# Designing a minibinder for the Trp operon repressor

The target is the Trp operon repressor: MQLDKLRGKELDQLFTAIMKMDSLEDCYTLFEDLATVNEIQALAQRLEVARQLREGNTYHKIEKATGASTATISRVKRCLNYGSGGYDLALARLGLIEQEVADN

The starting binder is: GYEELMVELKQARALLDQIRAAPDSRDLVFQFSDKLEEVHAKATALKAKLSGDEKRKVEEFLARLQRIDDDVDKVLEAYKKANQ

Folding the sequences together gives this model.
């Protein structure tokens, strides 16, 4: 994973802080301070793109629904196919896709 | 401007060539994908400010960029099938 090269006290602190949020409202409060509106919107867009790709929607439909560029959709698709599995992990825990068992 | 976009296109093609040579390199694939997204955003912003022939030039650029992106997918799909 690319983030393994950046592992350290500060990044661990950030992810641990996120893990300790106890409600949706806590997350809204944290991210209001932590990120710009554009950054939050971009993160939310990428997650929705991932969800729609797993639904089997075309790039055209995804563009119309989310406003994401084909370049953004392609990047998310590559994360789904060749990435860390983070989108699938999140979507499965949200109940939006079925959880896949990794086979070696 | 447009000349910057042409430099970026050349860099994207160079990354495609590297991916052809090492299709198992996740670092190259995501380096390419980050570059493509950045270049697409720059071209889209430029297109929004243009009209007529200049706009069509940028639209042609985006079509070329899309073909490079499609070619990367073809390389990755072929590698995946060969290693299933």
């Amino acid at each position: 994973m690319q983030l393994d090269k950046l592992r350290g006290k500060e990044l661990d602190q950030l992810f641990t802080a996120i893990m300790k949020m106890d409600s949706l409202e806590d997350c809204y409060t944290l991210f209001e301070d932590l990120a710009t509106v554009n950054e939050i919107q971009a993160l939310a867009q990428r997650l929705e793109v991932a969800r729609q790709l797993r639904e089997g929607n075309t790039y055209h439909k995804i563009e119309k629904a989310t406003g994401a560029s084909t370049a953004t959709i392609s990047r998310v698709k590559r994360c789904l196919n060749y990435g860390s599995g983070g989108y699938d992990l999140a979507l499965a825990r949200l109940g939006l896709i079925e959880q896949e068992v990794a086979d070696n | 401007g447009y000349e910057e976009l042409m430099v970026e296109l050349k860099q994207a093609r160079a990354l495609l060539d590297q991916i052809r040579a090492a299709p198992d390199s996740r670092d190259l694939v995501f380096q390419f994908s980050d570059k493509l997204e950045e270049v697409h955003a720059k071209a889209t912003a430029l297109k929004a400010k243009l009209s007529g022939d200049e706009k069509r030039k940028v639209e042609e650029f985006l079509a070329r960029l899309q073909r490079i992106d499609d070619d990367v997918d073809k390389v990755l799909e072929a590698y995946k099938k060969a290693n299933q």

All structures and outcomes described here are computed predictions, plausible but not verified by measurement.

## Target K5 and binder helix 3

Is the binder mutation D27→E a neutral change as far as predicted binding goes?

Yes, it is about neutral. Position 27, in helix 2, forms a salt bridge with target K5 whether it carries aspartate or the longer glutamate. Elsewhere, binder L36 loses contact with target A71. The parent, meaning the best design so far and the basis of each new candidate, remains the starting binder.

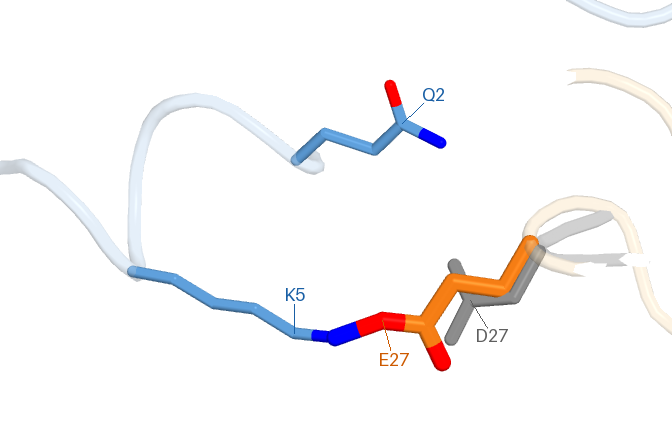
D27→E beside target Q2 and K5, with the old side chain in gray, the new one in orange and target residues in blue. These views use one predicted model apiece and draw its polar contacts as dashes; the text goes by what most predictions agree on, which may be fewer bonds.

What is D69→L/D73→E/L76→P expected to do to affinity for the target?

It lowers predicted affinity sharply, and the parent is kept. In the parent's helix 3, D69 hydrogen-bonds to target S74, D69 and D73 pair with the charge of target R78, and L76 rests against target Y82. The candidate cannot be placed reliably on the target. Leucine removes a polar partner for R78 and proline tends to break helices, but the mutations come together, so the blame cannot be assigned.

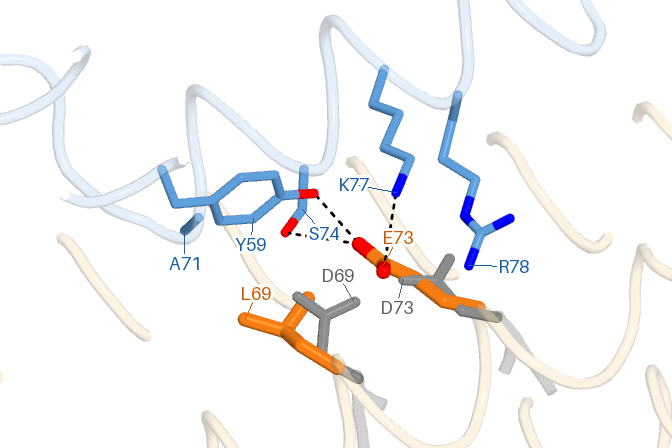
D69→L and D73→E, with target Y59, A71, S74, K77 and R78.

Does L76→F on its own favour predicted binding or disfavour it?

It disfavours it, so leucine stays. L76 lies against target Y82, whereas the phenylalanine candidate has no dependable binding arrangement. The larger, stiffer ring may fit poorly, though there are no new contacts to confirm this.

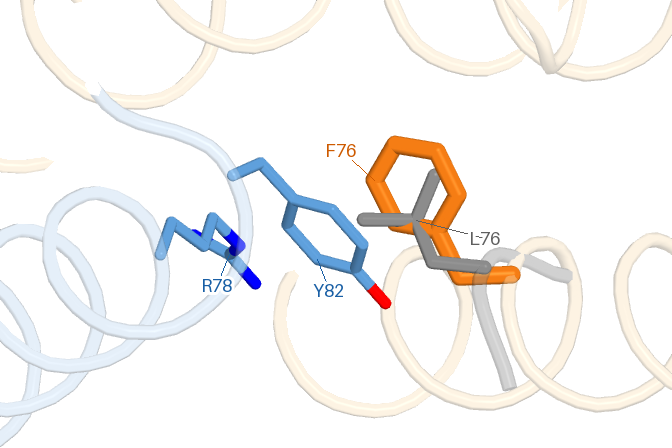
L76→F, with target R78 and Y82.

## Around target R75 and R78

In the prediction, does D27→E/S33→D/D69→N make the binder stick better?

Yes, modelled binding improves, and this candidate becomes the parent. In helix 2, D33 still leans on target R75 and replaces serine's hydrogen bond to target R78 with a salt bridge. N69 gives up its predecessor's salt bridge but hydrogen-bonds to target S74 and R78, while E27 stays paired with target K5.

Other contacts shift too. Binder F30 leaves target R78, C79 and Y82 and meets Q2, binder H40 gains a hydrogen bond to target T70, and binder V72 reaches R78. Moving a negative charge from position 69 to 33 may suit the arginines better, but this candidate alone cannot single out a mutation.

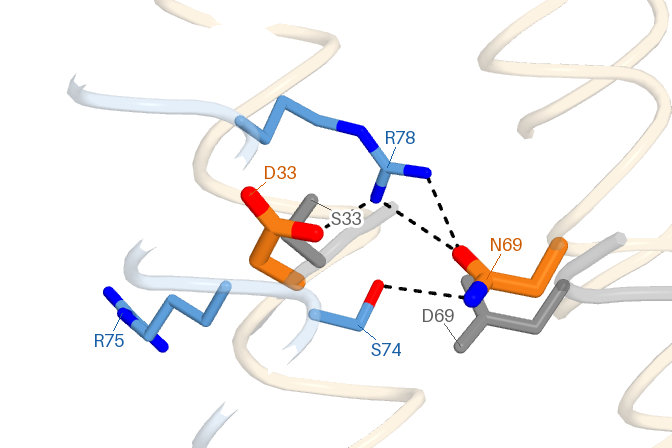
D69→N and S33→D, with target S74, R75 and R78.

Is D33→I expected to be neutral for binding?

No, it is predicted to be highly detrimental and is not kept. D33 touches target R75 and forms a salt bridge with R78, while with isoleucine no convincing complex emerges. A branched hydrocarbon offers these arginines neither charge nor hydrogen bonds, which probably explains the loss.

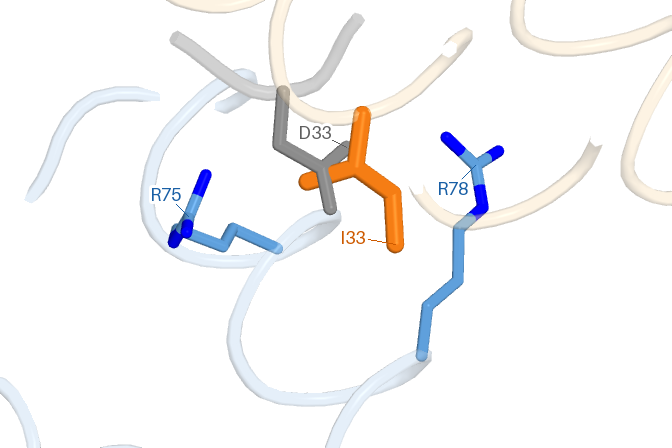
D33→I, with target R75 and R78.

What does E27→D/D33→A/N69→D do to computed affinity?

It lowers it greatly, so the parent stands. A33 still touches target R75 but cannot pair with R78, and D27 only grazes target Q2 and K5. D69 restores a salt bridge to R78, and binder D73 gains one to target K77. However, the hydrogen bonds from binder H40 to target T70 and from binder E77 to target Y82 disappear. With these mutations combined, charge at position 69 apparently cannot make up for what is lost.

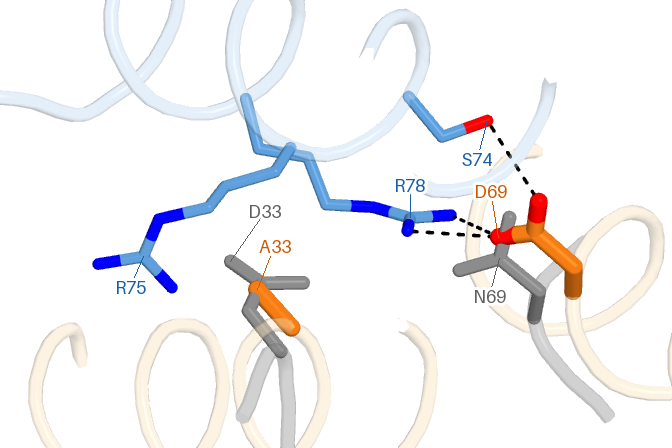
N69→D and D33→A, with target S74, R75 and R78.

Does D33→E work for or against modelled binding?

It works against it, and aspartate stays. Glutamate keeps the salt bridge to target R78, adds one to R75 and lies against both, so the contacts do not explain the decline. Perhaps the longer, more flexible side chain is costlier to hold in place.

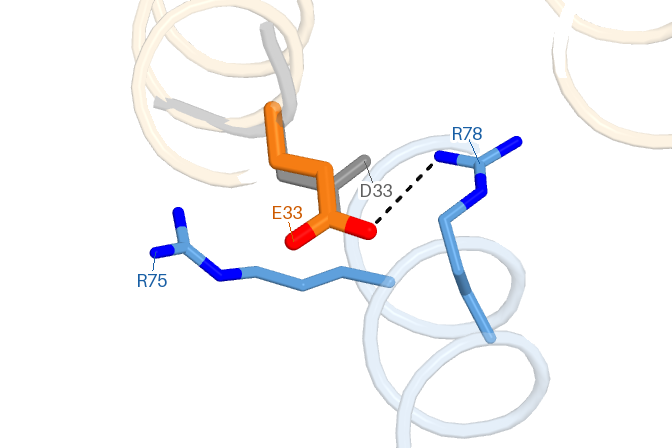
D33→E, with target R75 and R78.

## Along binder helix 2

Would you expect F30→N to make the binder hold the target more tightly?

Yes, predicted binding improves, and N30 is carried forward in a new parent. F30 merely rests against target Q2, whereas asparagine keeps that contact and adds a hydrogen bond. A small amide seems a better partner for polar glutamine than a large hydrophobic ring.

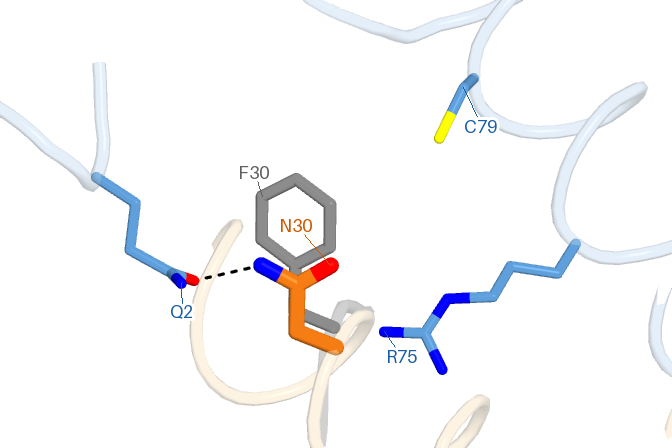
F30→N, with target Q2, R75 and C79.

As far as computed binding goes, is H40→F neutral?

Yes, roughly, and the parent keeps histidine. H40 hydrogen-bonds to target T70 and touches A71. Phenylalanine lies against both without the hydrogen bond, and binder N30 loses its packing against target Q2. The added ring contact may offset these losses.

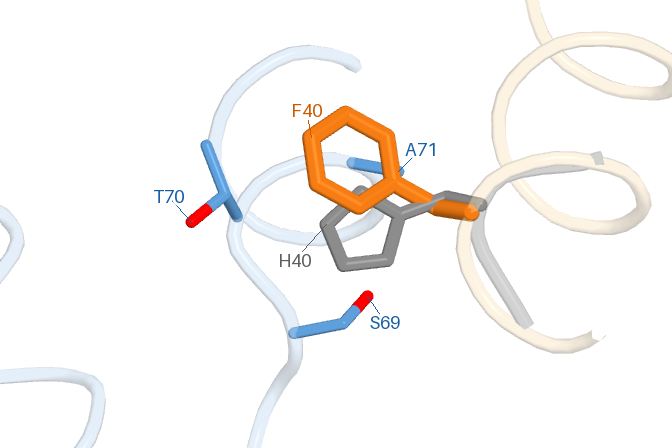
H40→F, with target S69, T70 and A71.

How does T44→S affect predicted affinity?

It leaves it essentially unchanged, so T44 stays. Neither threonine nor serine makes a lasting contact with the target from this part of helix 2, which probably explains why removing a methyl group matters so little.

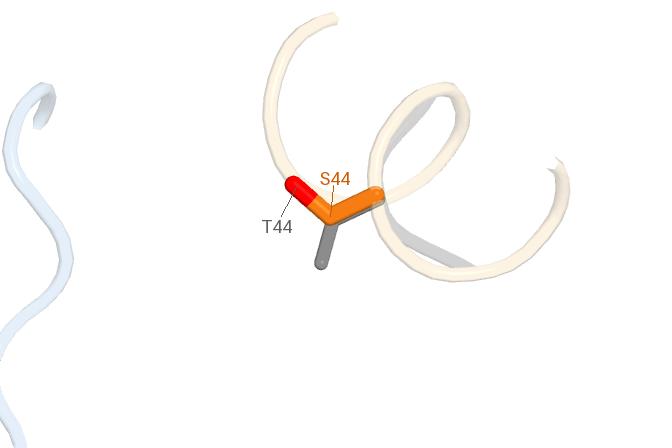
T44→S, with no target residue close enough to be drawn.

Is D33→L predicted to favour binding or disfavour it?

It strongly disfavours modelled binding and is set aside. Where aspartate engages target R75 and R78, leucine leaves the binder without a trustworthy placement. Leucine suits helices better than isoleucine does, so their shared failure points toward the missing carboxylate.

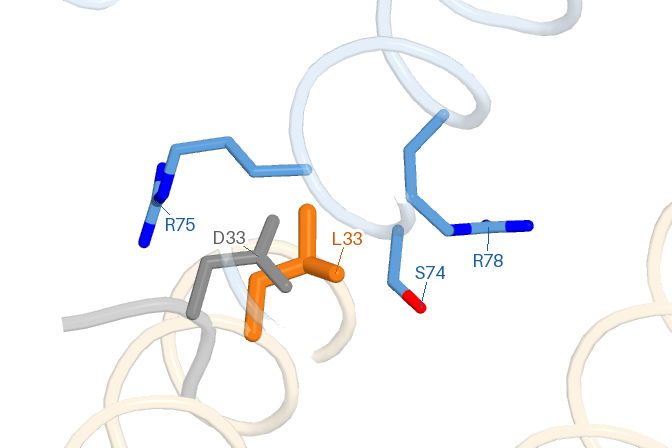
D33→L, with target S74, R75 and R78.

Does going back to serine with D33→S make the modelled binder stick better?

No, predicted binding is far worse, and D33 is retained. Serine still touches target R75 but offers R78 a hydrogen bond in place of a salt bridge. R78 also loses its backbone hydrogen bond with binder N69 and its contact with binder V72, although binder F32 now meets it. This single reversal suggests that aspartate was important to the earlier gain from D27→E/S33→D/D69→N.

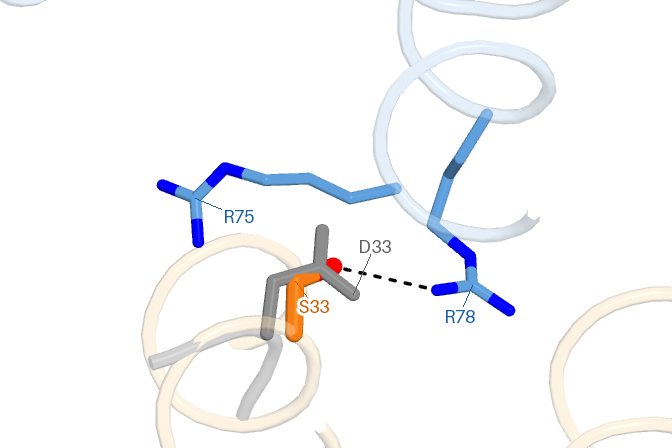
D33→S, with target R75 and R78.

Is R26→L/F32→W/E37→D a neutral combination for predicted binding?

No, it is severely detrimental, and the parent is unchanged. In the parent, R26 only brushes target Q2, Y82 and G83, and F32 hardly reaches target R78. E37 is more involved, lying against target A71 and T72, hydrogen-bonding to T72 and forming a salt bridge with R75. The candidate has no reliable bound structure. Shortening E37 is a plausible cause, but the bulky tryptophan or the lost arginine could also contribute.

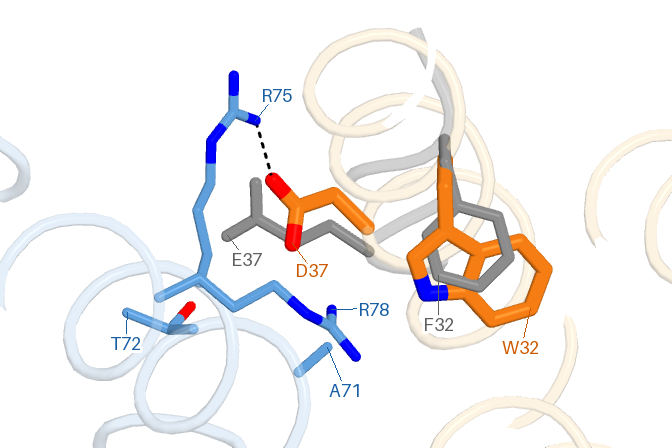
E37→D and F32→W, with target A71, T72, R75 and R78.

## The target surface from T70 to Y82

What happens to computed affinity with V29→W/L36→S/D73→Q?

It stays about the same, and none of these mutations is adopted. In helix 2, W29 extends valine's contact with target R78 to Y82 and G83, while S36 nearly loses leucine's contact with target A71. In helix 3, Q73 trades the salt bridge to R78 for a hydrogen bond and packing. Binder Q66 gains hydrogen bonds to target T70 and S74, as binder N69 loses its bond to S74. Gains and losses may cancel, so the individual mutations need not be neutral.

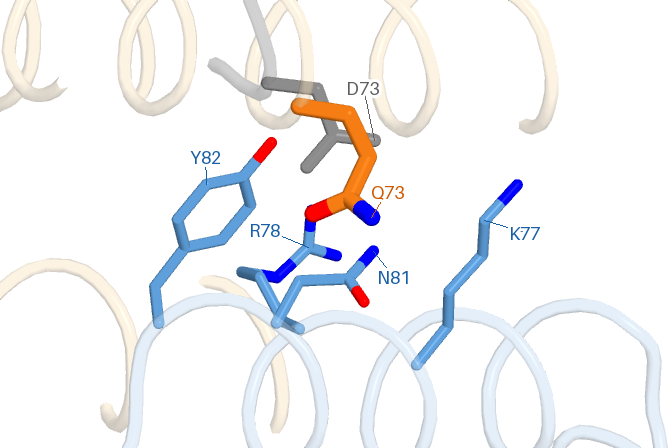
D73→Q, with target K77, R78, N81 and Y82.

Does L36→H help or hinder predicted binding?

It helps, and this candidate becomes the parent. Leucine and histidine both sit against target A71, and the only other contact change is that binder N30 loses its packing against target Q2. The contacts therefore leave the gain unexplained, although a more polar side chain may suit this largely polar surface.

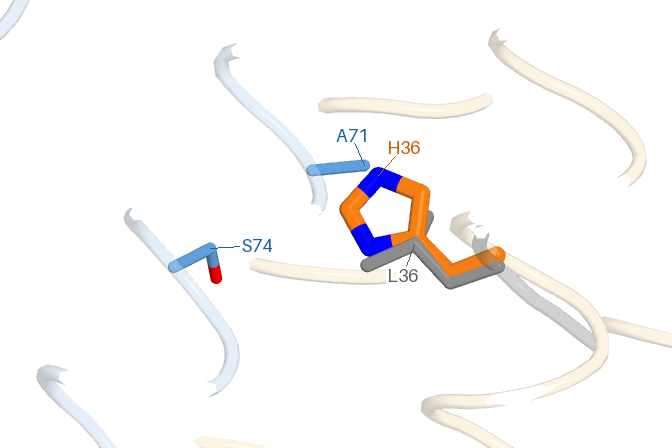
L36→H, with target A71 and S74.

In your view, should N69→W give the binder a better predicted grip?

No, computed binding becomes much worse, and asparagine stays. From helix 3, N69 hydrogen-bonds to target S74 and R78. Tryptophan lies across S74, R75 and R78 without those bonds, and binder E37 loses its salt bridge to target R46. Added bulk appears to be a poor substitute for well-placed polar groups here.

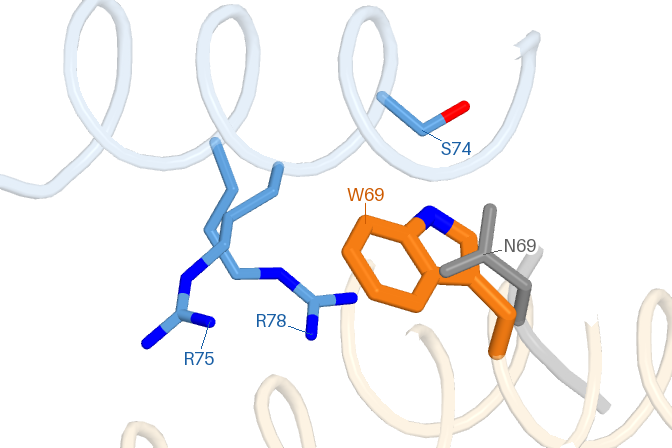
N69→W, with target S74, R75 and R78.

## The whole interface

The best design carries D27→E/F30→N/S33→D/L36→H/D69→N and is predicted to bind far better than the starting binder, with a confidently modelled interface.

Its sequence is: GYEELMVELKQARALLDQIRAAPDSRELVNQFDDKHEEVHAKATALKAKLSGDEKRKVEEFLARLQRINDDVDKVLEAYKKANQ

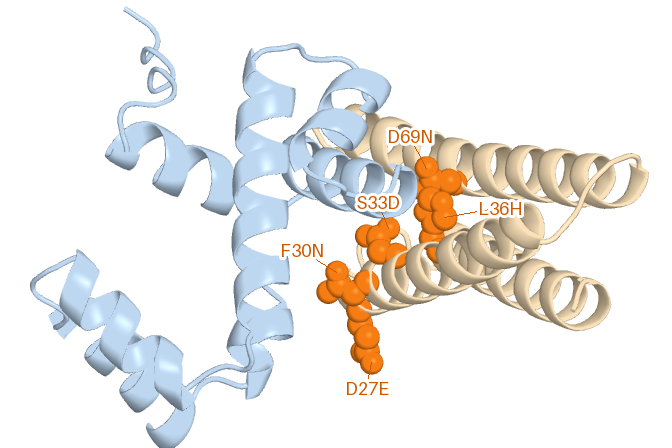
The final complex, with the target in pale blue, the binder in pale orange and the side chains that differ from the start as orange spheres.

The predictions favour a binder that surrounds target R75 and R78 with acidic and polar groups. The clearest preference is for aspartate at binder position 33, where glutamate is worse and serine, leucine and isoleucine are far worse. Binder D34 and E37 pair with target R75, with E37 also reaching target R46 and T72, and binder D73 pairs with target R78, though none of these is tested alone. Alongside D33, asparagine suits position 69, where it hydrogen-bonds to target S74 and R78.

Around this centre, the predictions favour asparagine at binder position 30 facing target Q2, histidine at 36 against target A71, and leucine at 76 against target R78 and Y82. Binder V29 and V72 add packing around R78, and binder E77 and K80 meet Y82. There is some freedom at positions 27 (aspartate or glutamate), 40 (histidine or phenylalanine) and 44 (threonine or serine).

The changes to avoid, on these predictions, are removing the charge or lengthening the side chain at position 33, and placing a bulky aromatic at 69 or 76. Proline in helix 3 and a shorter acid at 37 also deserve caution, although each fares badly here only in combination with other mutations.